The target was a MarR family transcriptional regulator from Velamenicoccus archaeovorus.

Target sequence: MSQLMPTIMRGILKRHADEVTSGEITISQYLVMEMLRRKGAMKMTQIALEMGITLPAATGLIDRLHGTKILDRLYDQDDRRVVRIHLTPKGCRLFLQLSRKREKMVKHIFGKISEEERQTYLKILRKIRDVIYEKP

Starting minibinder sequence: SELERVRRSYIEGALELFEDLSEEHPSLEDEYRALFEEAIAALNKAKSPNELQEALADYMDKMFDPKEEQEELEEAEEAGQ

Predicted starting complex, target first:
Amino acid sequence: MSQLMPTIMRGILKRHADEVTSGEITISQYLVMEMLRRKGAMKMTQIALEMGITLPAATGLIDRLHGTKILDRLYDQDDRRVVRIHLTPKGCRLFLQLSRKREKMVKHIFGKISEEERQTYLKILRKIRDVIYEKP
Amino acid sequence: SELERVRRSYIEGALELFEDLSEEHPSLEDEYRALFEEAIAALNKAKSPNELQEALADYMDKMFDPKEEQEELEEAEEAGQ
């Protein structure tokens, strides 16, 4: 357990807030948008589970993004209790713009380390990813 | 239906992006128009909300590639001073 990891995480989150989202949306809202872009329309319960938050907390995040027309609700034709959340065109466009800023931030960070360090870092990240997701 | 409501919204969003980018970068309008027409075909063919989102996201990714390329050229010219 490295004391360095929490420091790096806070630094990345601060840079993301400063350079990527720029106070326009929260990092949690950005992550919800990223998840919806990657997985398509999702039920609220799935969003809460994937985010590791309570259903009321997920609802609050979604309500704010819905209020700004970034997300919309899609009701199932056969069972109106089934609701999926999806990105609007405004949401897709915003996410792509923020995603491009995130790529520039990552490129800047990698530009401060050597190629050897960069390759070692990627190897370590792949191992960490595999542990976190524990797939067969 | 909910699917047709989303389809109409996505078509409107695709048109808005085409108009915005064509105004910002007139020299790329023909390329943008080809992508827009491809997007409309895909959106009209989609049979589910997930297919609609995939078509829209694909279109927007492709639209930004020409825009990013033009902006990178402009930045390179400025940095070359």

All structures and binding effects described here were computed, not measured.

Step 1 made p.Leu17Tyr and p.Gly80Glu in the binder. Leu17 lay against target Arg93, while Gly80 had no steady contact. The design ranked better and became the baseline. Tyr17 still met Arg93, perhaps offering the arginine a broader surface, and Glu80 stayed free. Binder Asp61 switched its salt bridge from target Arg37 to Arg100, among other shifts, so the source of the gain was uncertain.

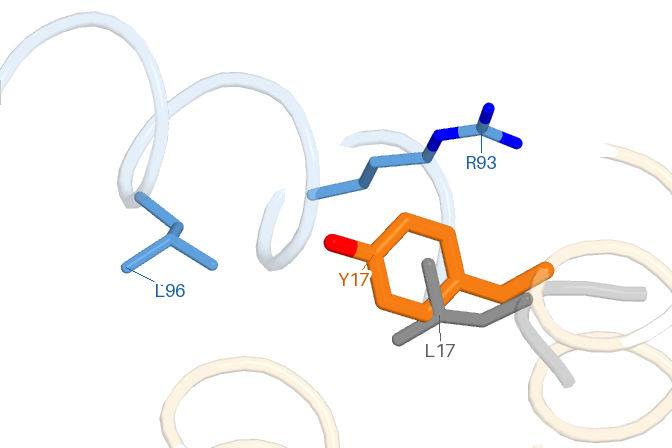
The p.Leu17Tyr site with target Arg93 and Leu96 (old side chain gray, new orange, target residues blue). Here and below, any dashes link polar atoms that lie close in one sampled model; only those that persist from model to model count as bonds in the text.

Step 2 combined p.Tyr10Arg, p.Gln53Thr and p.Glu54Lys. Tyr10 hydrogen-bonded to target His86 and the Leu87 backbone and rested on Thr88 and Pro89. Gln53 bonded to the backbone of target Leu36 and Arg37, and Glu54 had no lasting partner. Computed binding fell sharply, and no reliable pose emerged. Losing the tyrosine ring, shortening residue 53 or adding positive charge near a basic surface could each have contributed.

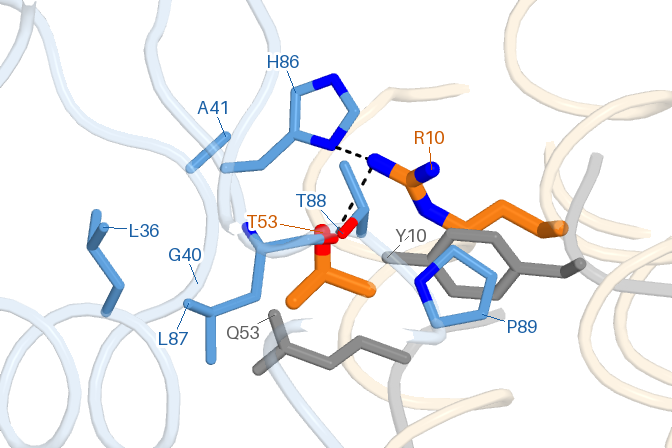
p.Tyr10Arg and p.Gln53Thr with target Leu36, Gly40, Ala41 and His86 to Pro89.

Step 3 tried p.Val6Thr and p.Leu56Ala. Val6 touched target His86, and Leu56 sat against target Pro89 and Cys92. The predicted loss was large, and the binder could not be placed with confidence. Both substitutions reduced nonpolar surface, which probably mattered at these contacts.

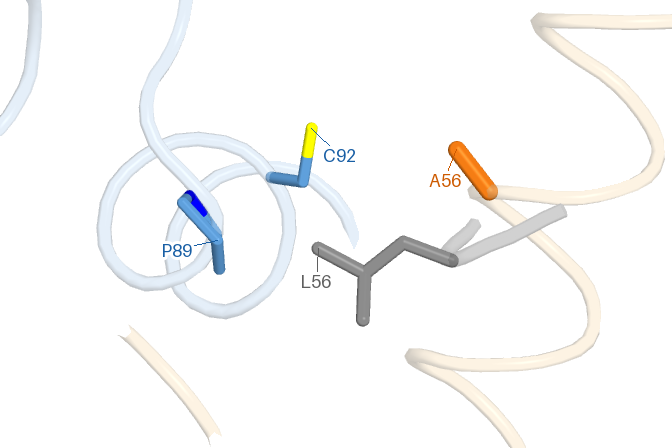
p.Leu56Ala beside target Pro89 and Cys92.

Step 4 paired p.Leu21Ala with p.Leu56Asp. Leu21 only grazed target Arg93, while Leu56 covered target Pro89 and Cys92. This variant ranked far worse and had no dependable pose. Burying a carboxylate against nonpolar side chains is usually costly, though trimming Leu21 may also have hurt.

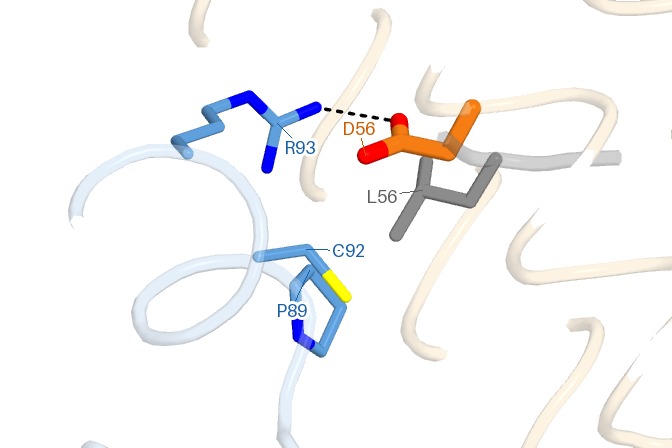
p.Leu56Asp with target Pro89, Cys92 and Arg93.

Step 5 introduced p.Leu56Val and p.Met60Trp. These neighbours in the binder's third helix shared target Cys92, with Leu56 also on Pro89 and Met60 on Arg93. Computed binding went down steeply, leaving the pose uncertain. Valine may have been too short despite being nonpolar, or tryptophan too bulky.

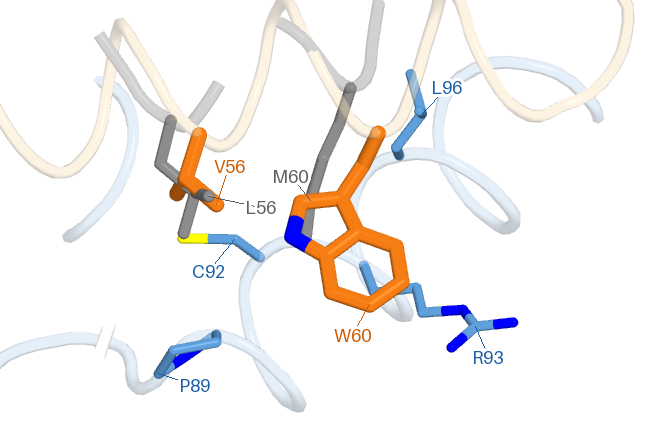
p.Met60Trp and p.Leu56Val, laid onto the baseline pose, with target Pro89, Cys92, Arg93 and Leu96.

Step 6 made p.Gly13Lys and p.Ala57Tyr. Gly13 brushed target Pro89, and Ala57 touched target Arg37. A large predicted loss followed, with no trustworthy placement. Lysine may have crowded a close approach, or the tyrosine hydroxyl may have fitted poorly.

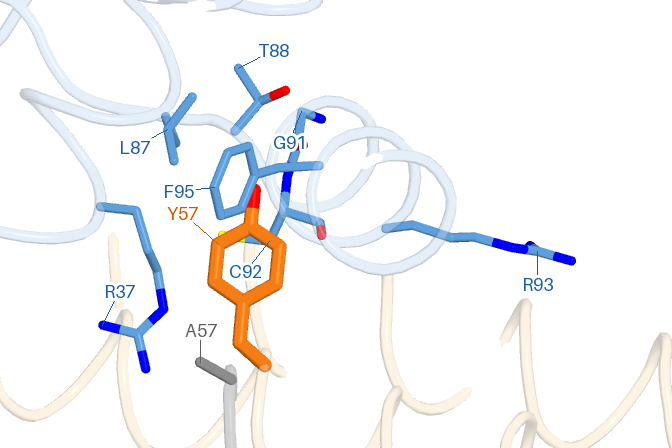
p.Ala57Tyr, laid onto the baseline pose, with target Arg37, Leu87, Cys92, Phe95 and nearby residues.

Step 7 brought together p.Val6Phe, p.Glu16Gln and p.Glu54Asp. Val6 lay on target His86, Glu16 skimmed target Arg93, and Glu54 was unengaged. The design ranked far worse. Phe6 kept His86, Gln16 lost touch with the target, and Asp54 formed a salt bridge with target Arg37, while the bridge from binder Glu68 to target Arg100 disappeared. These modest changes did not explain so large a drop.

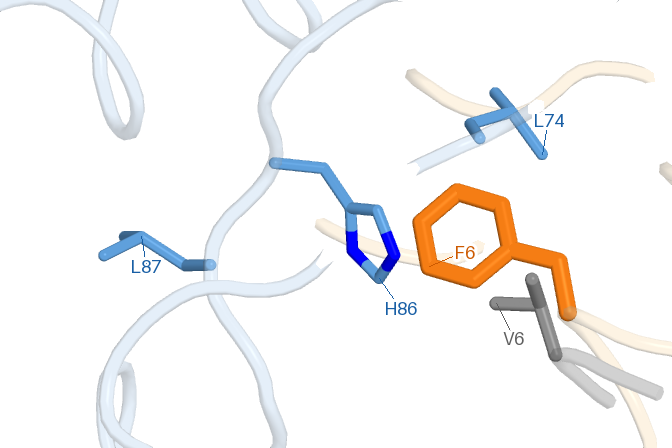
p.Val6Phe with target Leu74, His86 and Leu87.

Step 8 tested p.Glu16Ile, p.Leu56Ala and p.Ala57Asn. Glu16 was at the fringe of target Arg93, Leu56 met target Pro89 and Cys92, and Ala57 met target Arg37. Computed binding dropped heavily, and no convincing pose was found. Every replacement of Leu56 had now ended this way, suggesting that its size and nonpolar character mattered, although it was never changed alone.

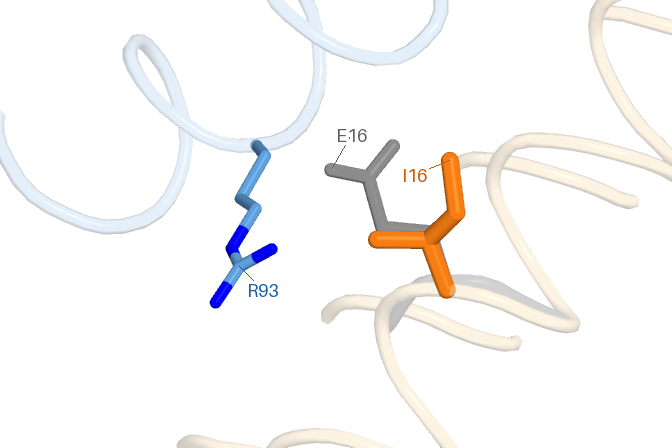
p.Glu16Ile, laid onto the baseline pose, beside target Arg93.

Step 9 combined p.Glu38Ala, p.Ala57Phe and p.Pro66Val. Only Ala57 had a steady contact, with target Arg37. The result was a predicted gain, and all three substitutions entered the baseline. Phe57 kept Arg37 and extended to target Leu87, Cys92 and Phe95, while Ala38 and Val66 made no lasting contact. Filling this largely nonpolar patch was a plausible cause, but alanine and valine might also have steadied their helices. By comparison, the loss in step 6 could have come from tyrosine's extra hydroxyl or from Lys13.

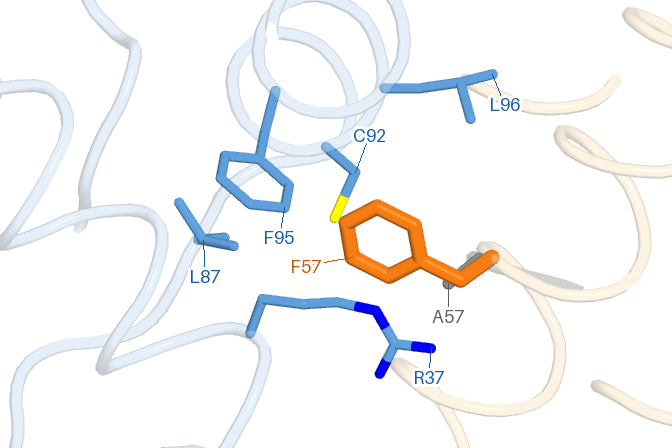
p.Ala57Phe with target Arg37, Leu87, Cys92, Phe95 and Leu96.

Step 10 applied p.Val6Glu, p.Gly13Tyr and p.Phe57Ile. Val6 touched target His86, Gly13 lay just within reach of target Pro89, and Phe57 occupied its new patch. The variant ranked far worse. Glu6 moved to target Leu74, Tyr13 met target Pro89, Lys90 and Arg93, and Ile57 retained only Arg37 and Cys92. Binder Arg5 also lost its links to target Asp72 and Arg73. The changes at positions 6 and 13 may have displaced the first helix, adding to any cost of the smaller residue 57.

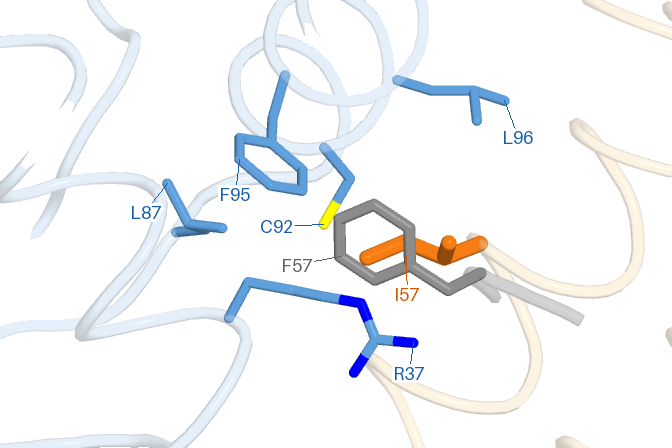
p.Phe57Ile with target Arg37, Leu87, Cys92, Phe95 and Leu96.

Step 11 made p.Ala39Gly, p.Gln53Leu and p.Asp61Glu. Ala39 had no steady contact, Gln53 bonded to the backbone of target Leu36 and Arg37, and Asp61 held target Arg100 by a salt bridge and a backbone hydrogen bond. Computed binding was about level, so the baseline stood. Gly39 remained free, Glu61 kept the salt bridge, and Leu53 rested on target Arg37 and Leu87. Nonpolar packing apparently could stand in for the glutamine's hydrogen bonds.

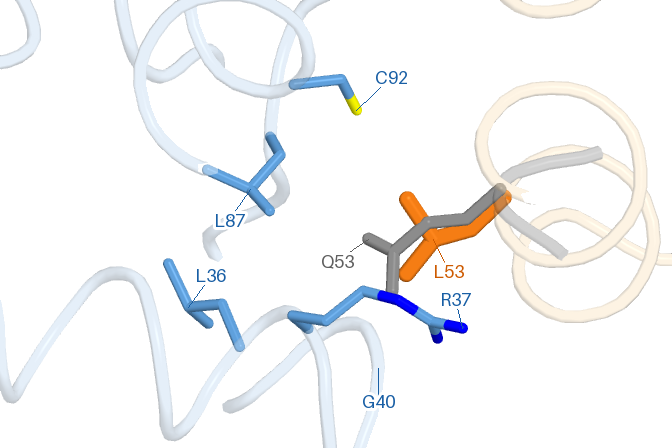
p.Gln53Leu with target Leu36, Arg37, Gly40, Leu87 and Cys92.

Step 12 tried p.Glu2Ser, p.Leu3Tyr and p.Glu68Trp. Glu2 lay on target Leu74 and Tyr75, Leu3 grazed target Gln77, and Glu68 paired with target Lys104. The ranking hardly moved. Ser2 touched Tyr75 and bonded to its backbone, while Tyr3 and Trp68 only brushed Leu74 and Lys104, respectively. Binder Arg5 again lost target Asp72 and Arg73, suggesting that these peripheral links were replaceable.

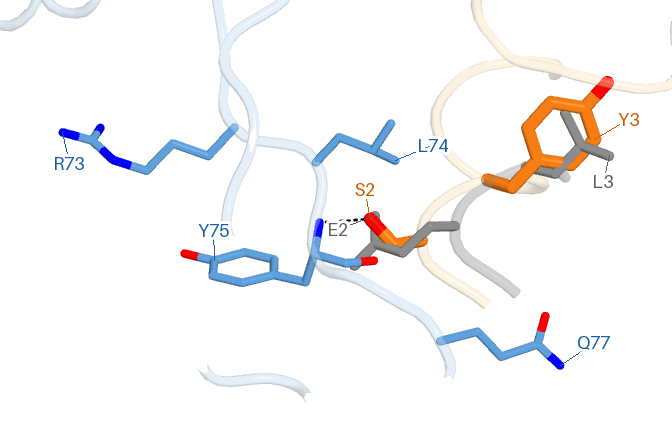
p.Glu2Ser and p.Leu3Tyr with target Arg73, Leu74, Tyr75 and Gln77.

Step 13 paired p.Ser9His with p.Asp61Glu. Ser9 made slight contact with target Pro89, and Asp61 engaged target Arg100. There was no clear predicted gain or loss. His9 settled against target Thr88 and Pro89, and Glu61 bridged to target Arg37 instead. Either arginine seemed an adequate partner for an acid here.

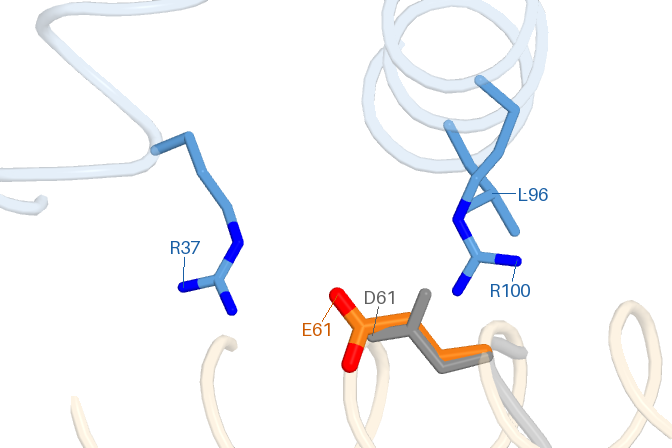
p.Asp61Glu with target Arg37, Leu96 and Arg100.

Step 14 comprised p.Tyr17Leu, p.Pro49Ile and p.Glu80Gly. Tyr17 touched target Arg93, Pro49 touched target Leu74, and Glu80 had no partner. Computed binding stayed much the same. Leu17 and Ile49 kept those contacts, and Gly80 made none. Both substitutions from step 1 had been undone without evident cost, so their benefit may have depended on context, or Ile49 may have compensated.

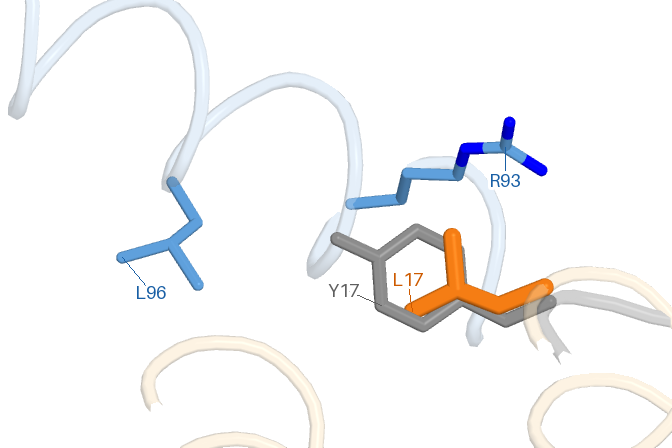
p.Tyr17Leu with target Arg93 and Leu96.

Step 15 introduced p.Asn50Asp, p.Phe57Met and p.Asp61Glu. Asn50 bonded to the backbone of target Ala41, Phe57 spanned target Arg37, Leu87, Cys92 and Phe95, and Asp61 held target Arg100. The design ranked about equal to the baseline. Asp50 preserved the hydrogen bond, Glu61 turned to Arg37, and Met57 touched only Arg37 and Cys92. A flexible nonpolar chain thus appeared sufficient at 57. Ile57 had made the same contacts, so that reduced footprint alone was unlikely to explain step 10.

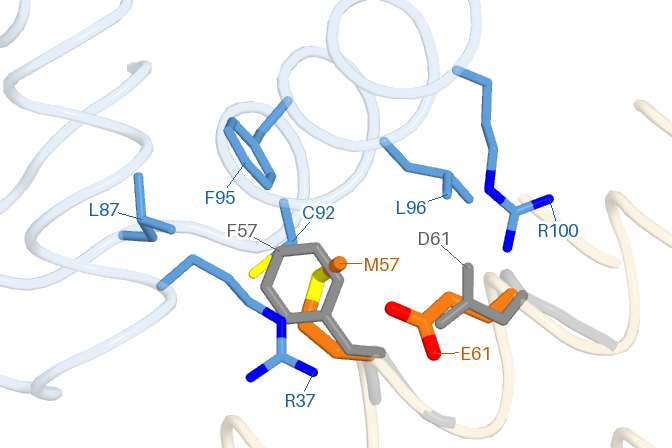
p.Phe57Met and p.Asp61Glu with target Arg37, Leu87, Cys92, Phe95, Leu96 and Arg100.

Step 16 made p.Tyr17Gln, p.Asp20Ala and p.Met60Phe. All three original residues touched target Arg93, with Asp20 forming a salt bridge and Met60 also meeting target Cys92. Computed binding was essentially unchanged. Gln17 scarcely reached Arg93, Ala20 lost contact, and Phe60 kept both partners. The first helix's hold on Arg93 looked dispensable, though Phe60 or a regained bridge from binder Glu68 to target Arg100 could have offset a cost.

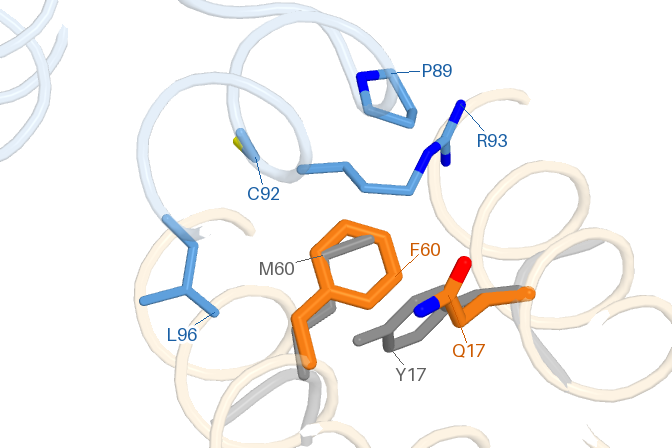
p.Met60Phe and p.Tyr17Gln with target Pro89, Cys92, Arg93 and Leu96.

Step 17 combined p.Tyr10Leu and p.Phe57Arg. Tyr10 bonded to the backbone of target Leu87 and rested on Pro89, while Phe57 covered the patch between target Arg37 and Phe95. This gave a predicted loss. Leu10 kept Pro89 but could not make the side-chain hydrogen bond. Arg57 touched Arg37 and bonded to its backbone, abandoning target Leu87, Cys92 and Phe95, and binder Gln53 lost its bonds to the target backbone. The uncovered patch and the missing tyrosine hydroxyl were both plausible causes.

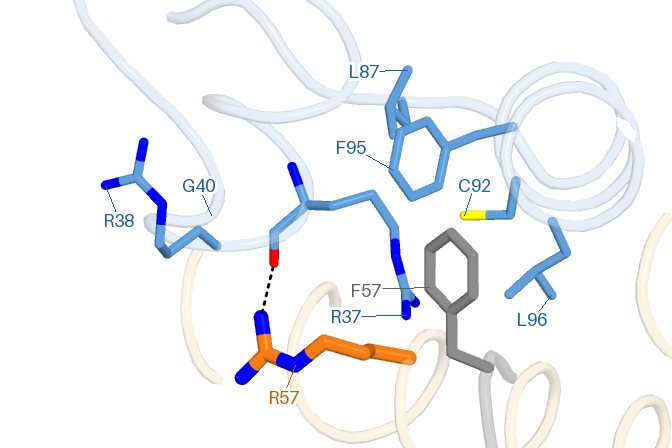
p.Phe57Arg with target Arg37, Leu87, Cys92, Phe95 and nearby residues.

Step 18 tested p.Ile11Met, p.Tyr17Leu and p.Asn50Asp. Ile11 had no steady contact, Tyr17 lay on target Arg93, and Asn50 bonded to the backbone of target Ala41. The ranking was again about even. Met11 stayed off the target, while Leu17 and Asp50 preserved the existing contacts, which probably explained the tolerance.

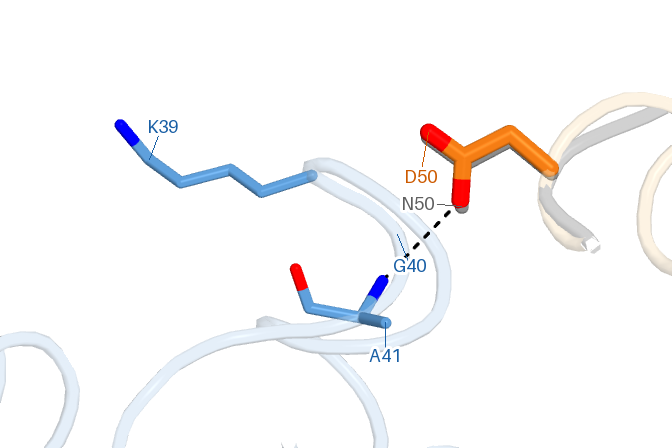
p.Asn50Asp with target Lys39, Gly40 and Ala41.

The best design overall came from step 9 and carried p.Leu17Tyr, p.Glu38Ala, p.Ala57Phe, p.Pro66Val and p.Gly80Glu. It ranked far better than the start, with a confidently predicted interface.

Final sequence: SELERVRRSYIEGALEYFEDLSEEHPSLEDEYRALFEAAIAALNKAKSPNELQEALFDYMDKMFDVKEEQEELEEAEEAEQ

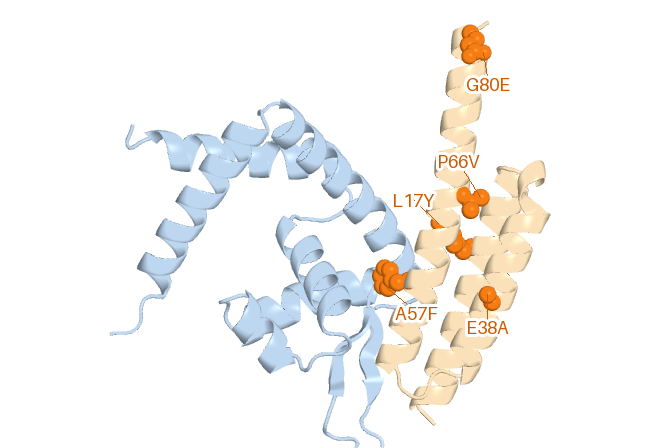
The final complex, with the target pale blue, the binder pale orange and side chains that differ from the start as orange spheres.

Because substitutions always came in groups, the preferences at single positions remained inferences. The predictions favored a nonpolar centre on the binder's third helix, over target Leu87, Pro89, Cys92 and Phe95: leucine at 56, phenylalanine or methionine at 57, and methionine or phenylalanine at 60. On the first helix they favored Val6 against target His86, Tyr10 bonding to the target Leu87 backbone, and glycine at 13 near target Pro89.

Around this centre, the best design set acidic residues at 54, 61, 65 and 68 against target Arg37, Arg100 and Lys104. Either acid served at 61, glutamine or leucine at 53, and asparagine or aspartate at 50, while positions 2, 3, 17, 20 and 68 tolerated change. The predictions argued against shrinking or charging Leu56, placing arginine or asparagine at 57, enlarging Gly13, and replacing Val6 or Tyr10.